The target is a DUF3887 domain-containing protein from Deinococcus wulumuqiensis, and the site considered here combines a short stretch of helix with neighbouring loop residues. The binder is a nanobody of 113 residues. All complexes described are models, and the outcomes are predicted from them rather than measured.

Target sequence: MAGLALAGCAPRASQTQAALPVTPLGEPEYRALIAPFSEDLQALGVQVERASVYRYTGTAPDAFAQATREFYQRYPGFCPLQGGFFAAENRPVFLTLAARGTEIRGFVYDQAERPRLPFAYFEGRSRETLGPAVCPPREGR

Starting nanobody: QVQLQESGGGLVQPGGSLRLSCAASGTLVRDNVLGWYRQAPGKERELVASIGLRGSTIYAESVEGRFTISRDNVKNTLYLQMNSLKPEDTAMYYCRDVLTGSWGQGTQVTVSS

The two are predicted to dock like this:
């Protein structure tokens, strides 16, 4: 018998980079975060397939910026959609979208009680192509 | 700056038709995902129809088969053809550039029972 062969999976971006201190949350918290955006996601033809939902448990005053940076580090081949953010009517909940062809990646974050607010990353697909099949690398930046 | 101007609303009898227009400036309708939304008194705003970057369309179940969204890239205008109107279609109708989040001012559609 050959020795143990582990799949070459990279750890989640939040765990291998400057990972945020978080507590995982569940589907009810996800539904509450995303509900204000359901009509716009429908308009874009986006179906969410997976989500990871967290509450930030640290004390950094820039937790939103850190979560935003982690989002782009988690999905390096995706292009941000132009003007792809929305605010909920009753509180400052923010949705950011990025795309690679029909693949969609999303970040939703509640800014009302920073820095200990719930946020989510989600993965899905759109009916139409919303971004290029290959997002140019940002290395030249 | 994106500006959206709706027109074409009015009073119509049940079974009648209206065509709404949304003239856009500061953006091109062909380069955006555009939608018609509506809000009836006491209700939340809801999606009625959208047209995507490649021209595919999405309709709310309540209007499918009766309403048609379209765009004219030369006139830079979004349209909503509304046929077989029902009292339940009475609402303020809004044009939205979904990618930028911009809204028009709305146009009232009233279907008398």
């Amino acid at each position: 018998m050959a020795g143990l062969a582990l799949a070459g999976c990279a750890p989640r971006a939040s765990q291998t980079q400057a990972a945020l201190p978080v507590t995982p949350l569940g589907e009810p918290e996800y539904r509450a975060l995303i509900a204000p955006f359901s009509e716009d996601l429908q308009a874009l033809g986006v179906q969410v397939e997976r989500a990871s939902v967290y509450r930030y448990t640290g004390t950094a005053p820039d937790a939103f910026a850190q979560a935003t940076r982690e989002f782009y580090q988690r999905y390096p081949g995706f292009c941000p959609l132009q003007g792809g953010f929305f605010a909920a009517e009753n509180r400052p909940v923010f949705l950011t979208l990025a795309a690679r062809g029909t693949e969609i990646r999303g970040f939703v974050y509640d800014q009302a009680e920073r820095p200990r607010l719930p946020f989510a990353y989600f993965e899905g697909r759109s009916r139409e192509t919303l971004g290029p099949a290959v997002c140019p690398p940002r290395e030249g930046r | 700056q994106v500006q959206l101007q709706e027109s074409g609303g009015g009073l119509v009898q049940p079974g009648g038709s209206l065509r709404l227009s949304c003239a856009a400036s500061g953006t091109l309708v062909r380069d955006n995902v555009l939608g018609w939304y509506r809000q009836a008194p006491g209700k939340e705003r809801e999606l009625v129809a959208s047209i995507g970057l490649r021209g595919s369309t999405i309709y709310a179940e309540s209007v499918e088969g009766r309403f048609t969204i379209s765009r004219d890239n030369v006139k830079n205008t979004l349209y909503l053809q509304m046929n077989s109107l029902k009292p339940e279609d009475t609402a303020m109708y809004y044009c939205r550039d979904v990618l930028t989040g911009s809204w028009g001012q709305g146009t009232q559609v009233t279907v008398s029972s």

Numbering is sequential along each chain and follows no antibody scheme. On the target helix, D40 forms a salt bridge with binder R96 and a hydrogen bond with binder Y37, while L44 meets binder V33, V98 and L99. Binder L47 and S50 lie against target A43. The nanobody's second binding loop, CDR2, holds target E128 through several hydrogen bonds. This design is the first baseline, and a variant replaces the baseline only by improving on it.

The first variant carries S56N and T57Y in CDR2. Binder S56 hydrogen-bonds to target E128 through both side chain and backbone, and the T57 backbone bonds to target R127. According to the prediction, this variant binds far worse than the baseline. It has no reliable placement on the target, possibly because asparagine cannot reproduce the bond made by the small serine, although the tyrosine may also contribute.

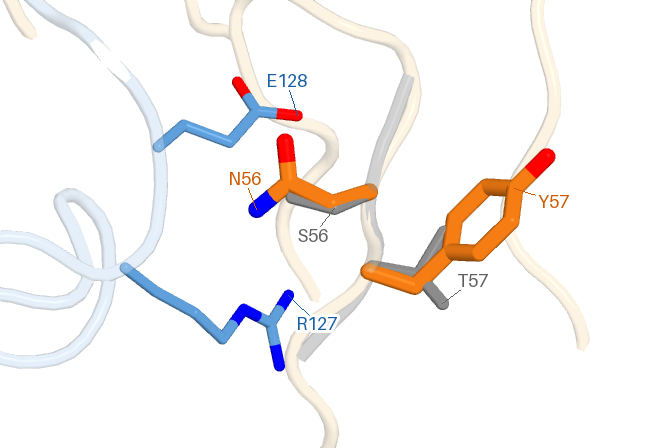
S56N and T57Y are laid onto the baseline pose near target R127 and E128, with old side chains gray, new ones orange and target residues blue. The close-ups each come from a single predicted structure, whose polar contacts are dashed; only those that persist from model to model count as bonds in the text.

The next variant combines G52N, S56H and I58Y. Binder G52 only grazes target E128, S56 bonds to it, and I58 rests against target R127. In the model, these mutations likely disfavor complex formation strongly. No convincing complex emerges. Larger residues at 52 and 56 may crowd the turn around E128, but the individual effects cannot be separated.

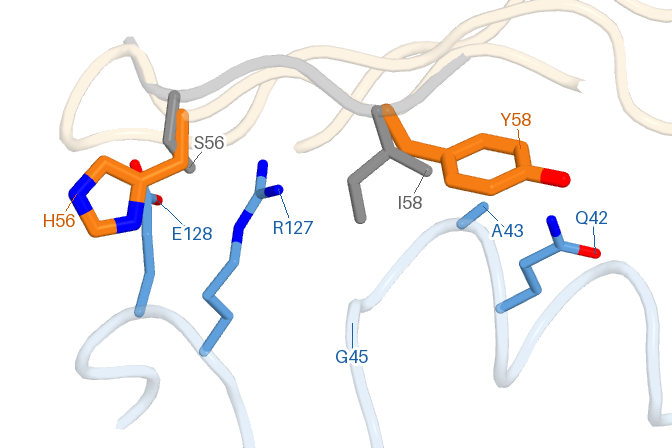
I58Y and S56H are superimposed on the baseline pose near target Q42, A43, R127 and E128.

L28P, R54D and T100S span all three binding loops. Binder L28 has no steady contact, R54 lies against target E128 and bonds to it through the backbone, and T100 brushes target G83. Seemingly, the variant's predicted affinity is far lower than the baseline's. Its orientation is uncertain, and repulsion between the new aspartate and E128 is a plausible cause.

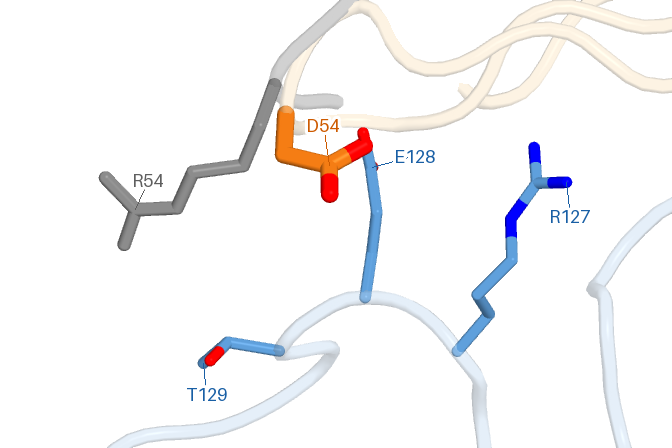
R54D is overlaid on the baseline pose beside target R127, E128 and T129.

L53N and G55R alter two CDR2 residues whose backbones bond to target E128, with L53 also contacting target L130. The prediction has this variant binding far worse than the baseline. Its contacts cannot be assigned reliably. Glycine may permit a turn that arginine strains, and asparagine gives up leucine's nonpolar surface.

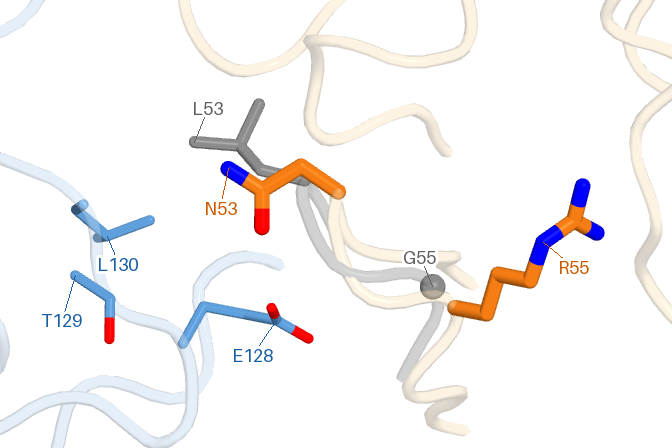
L53N and G55R appear with target E128, T129 and L130.

G52R and R96K change the binder glycine at the edge of target E128 and the CDR3 arginine paired with target D40. Together they likely disfavor complex formation, by a large computed margin. The model finds no dependable arrangement. Lysine keeps the charge but may miss arginine's bonding geometry, while position 52 may lack room for a long side chain.

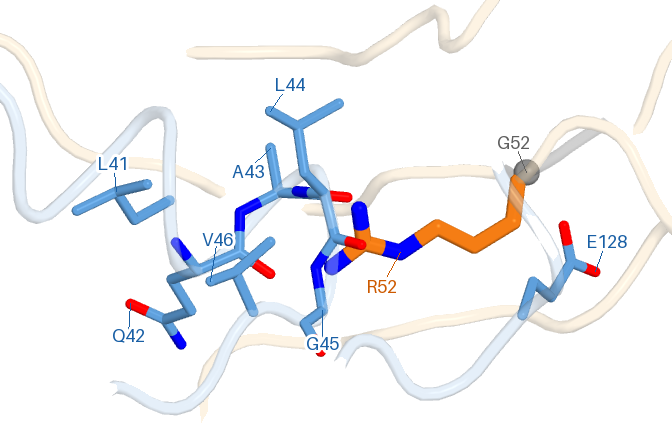
G52R is laid onto the baseline pose near target A43, L44, G45 and E128.

G52L and R96W put hydrophobic residues at the same two positions, replacing the marginal contact with target E128 and the salt bridge to target D40. The expected affinity appears far lower than the baseline's. No binding mode is well defined. Tryptophan cannot form a salt bridge, which probably leaves D40 poorly compensated, and leucine may again crowd position 52.

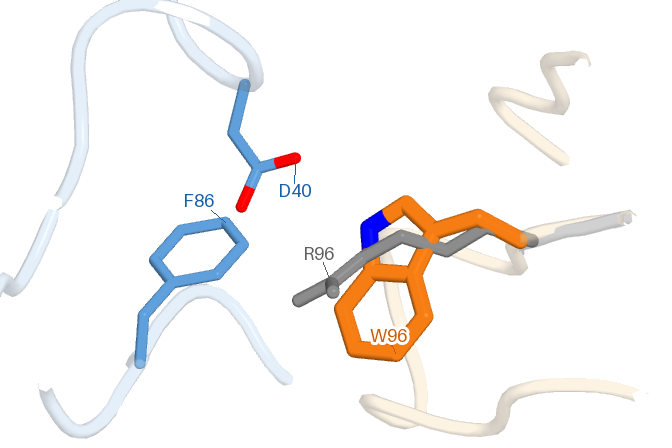
R96W is superimposed on the baseline pose beside target D40 and F86.

S56E, T57Y and R96W replace binder residues that bond to target E128, R127 and D40, respectively. According to the prediction, the variant binds far worse than the baseline. It cannot be positioned with confidence. Both polar anchors may suffer, since an acid now sits by E128 and D40 loses its positive partner.

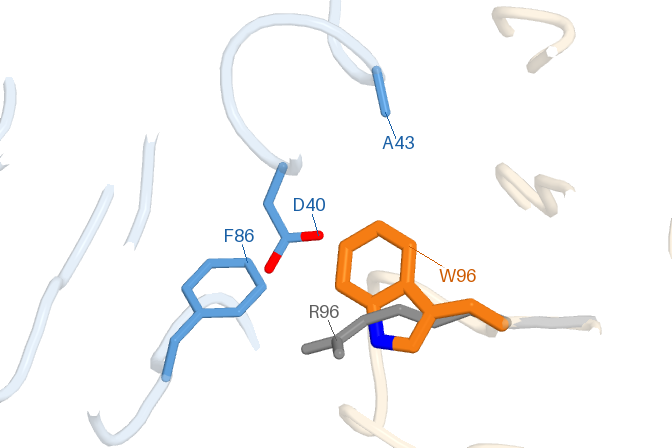
R96W is overlaid on the baseline pose with target D40, A43 and F86.

L53E and L99D exchange two binder leucines for acids. L53 contacts target L130 and bonds to E128 through its backbone, while L99 rests on target L44. As modelled, the pair likely disfavors complex formation greatly. No trustworthy interface results, perhaps because charged groups are costly to bury against leucines and are repelled by an already acidic site.

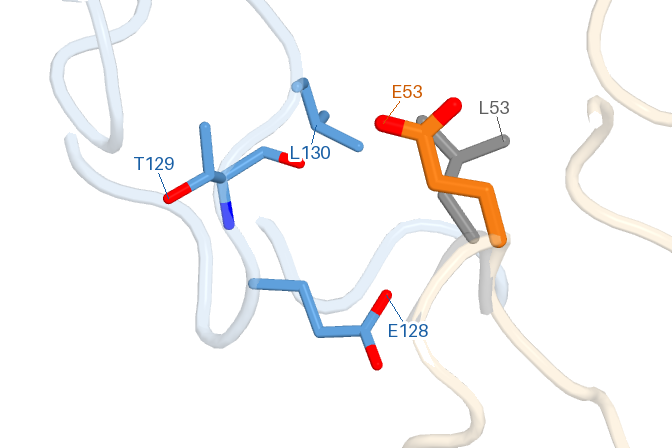
L53E is laid onto the baseline pose near target E128, T129 and L130.

Another variant joins I58Y with T100S and G101R. Binder I58 lies against target R127, T100 skims target G83, and G101 has no stable partner. Seemingly, its predicted affinity is higher than the baseline's, and it becomes the new baseline. R101 hydrogen-bonds to the backbone of target F85 and lies against F85 and F86, while Y58 meets target Q42 and S100 makes no steady contact. Binder S56 gains contact with target R127, and V98 loses contact with target A43. Arginine suits aromatic rings and backbone carbonyls, so R101 plausibly helps by extending the interface, although its contribution is not isolated.

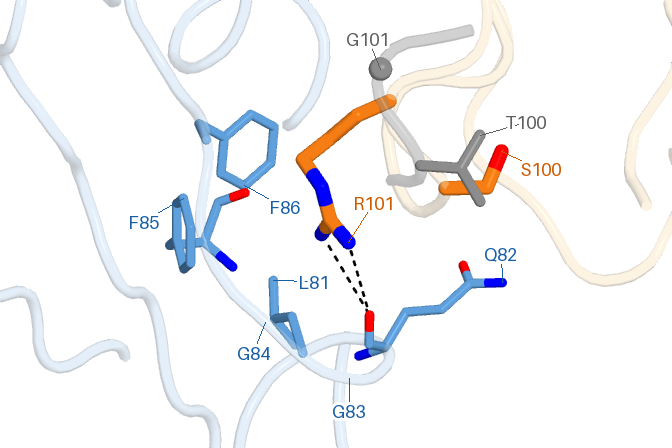
G101R and T100S are shown with target residues L81 to F86.

On this background come N32Y and S56A. Binder N32, in CDR1, only brushes target Q82, whereas S56 now hydrogen-bonds to both target R127 and E128. The variant is predicted to bind far worse than the baseline. Its placement is unresolved. Alanine is small but lacks a hydroxyl, suggesting that size alone is insufficient at 56, though the bulky Y32 could also be responsible.

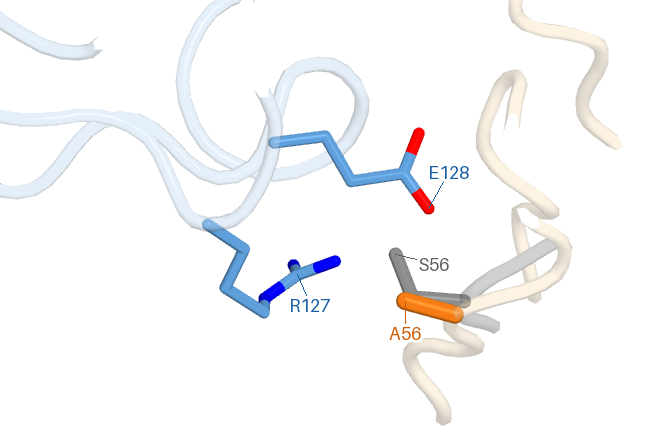
S56A appears beside target R127 and E128.

L53F, S56T and L99M each preserve the general character of a side chain. The binder's L53 backbone bonds to target E128, S56 engages R127 and E128, and L99 touches target L44. The computation indicates that these mutations likely disfavor complex formation severely. No clear binding geometry remains. Threonine retains the hydroxyl, but its added methyl, or either reshaped hydrophobic residue, may disturb a close fit.

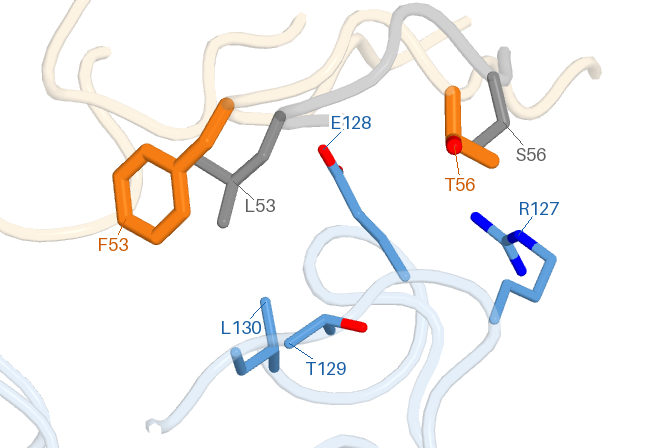
S56T and L53F are drawn with target residues R127 to L130.

V98I and L99I modify adjacent CDR3 residues that both contact target L44, with V98 also touching target D40. The modelled affinity seems far lower than the baseline's. The nanobody has no credible docked position. Since both side chains stay hydrophobic, the result suggests that this patch is sensitive to size and branching.

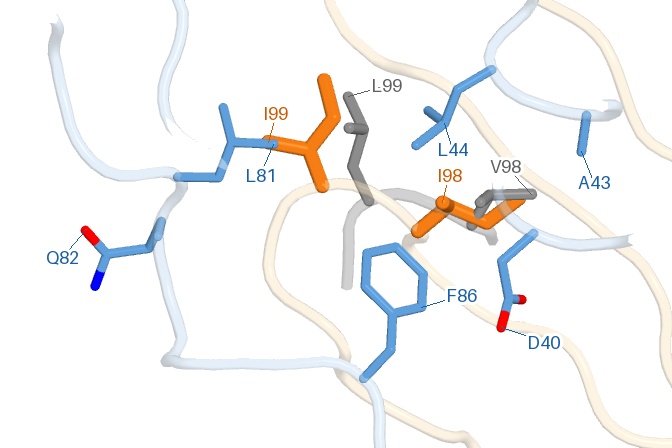
V98I and L99I are shown near target D40, A43, L44, L81 and F86.

R30S and R54L are next combined with the reversion R101G. Binder R30 has no steady contact, R54 engages target E128, and R101 lies on target F85 and F86. According to the prediction, this variant binds worse than the baseline. L54 preserves the contacts with E128, S30 and G101 have no lasting partners, and binder V98 regains target A43. Losing the phenylalanine contacts is the likeliest explanation, though the other mutations may share in it.

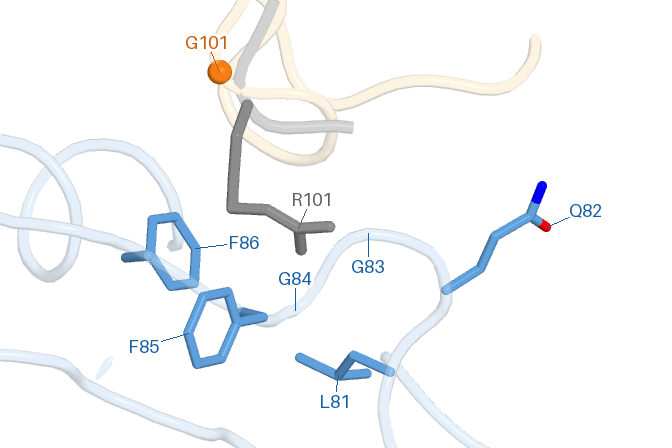
R101G is drawn with target residues L81 to F86.

N32S and R54Q change the binder residue that grazes target Q82 and one that rests against target E128. In the model, the pair likely favors complex formation, and both mutations enter the baseline. S32 has no steady contact, while Q54 keeps the interactions with E128 and adds a hydrogen bond to the backbone of target T129. That bond may explain the gain, although an indirect effect of S32 remains possible. A positive charge at 54 appears unnecessary.

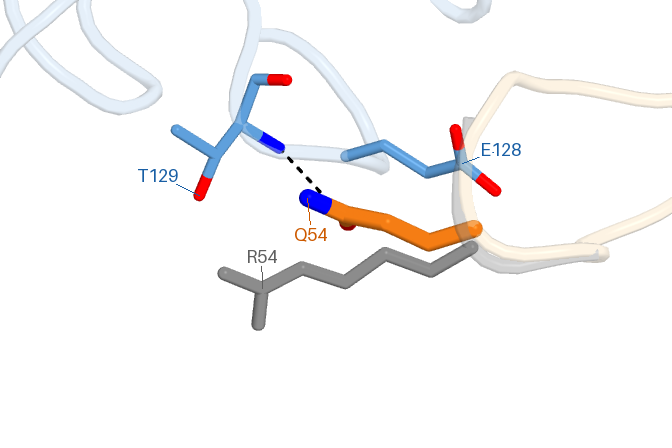
R54Q appears with target E128 and T129.

L28P and R30S alter two CDR1 residues without persistent target contacts. Seemingly, the variant's predicted affinity is about the same as that of the baseline, which is retained. Neither new residue engages the target, so this part of the loop probably tolerates change because it lies outside the interface.

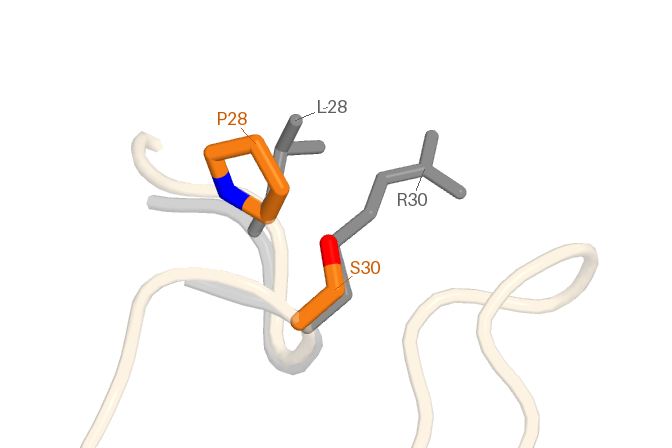
L28P and R30S are shown with no target residue close enough to draw.

The best design overall carries N32S, R54Q, I58Y, T100S and G101R. It is predicted to bind far better than the starting nanobody, with moderate confidence in the modelled interface.

Final sequence: QVQLQESGGGLVQPGGSLRLSCAASGTLVRDSVLGWYRQAPGKERELVASIGLQGSTYYAESVEGRFTISRDNVKNTLYLQMNSLKPEDTAMYYCRDVLSRSWGQGTQVTVSS

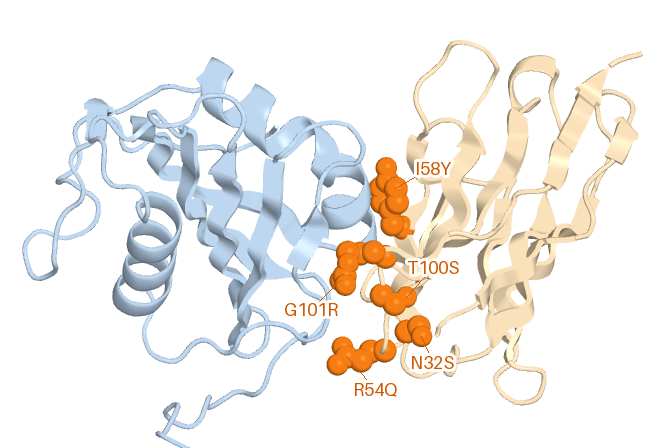
The final complex has the target in pale blue, the binder in pale orange and the side chains that differ from the start as orange spheres.

The predictions favor a binder that engages three parts of this target. At the helix, they favor binder R96 and Y37 as partners for target D40, with binder L47, S50 and Y58 covering target E39, Q42 and A43 between them, and the aliphatic binder residues V33, V98 and L99 fitted around target L44. At the loop bearing target E128, they favor a CDR2 that keeps its backbone hydrogen bonds, with glycines at 52 and 55, leucine at 53, serine at 56 and a neutral, polar glutamine at 54. At target F85 and F86, they favor an arginine at binder position 101 that reaches both side chains and backbone.

The predictions argue against placing acids near target E128 or L44, enlarging the small CDR2 residues, replacing binder S56 or R96, and reshaping the hydrophobic pair at 98 and 99. Because every variant carries several mutations, these preferences for individual positions remain inferences.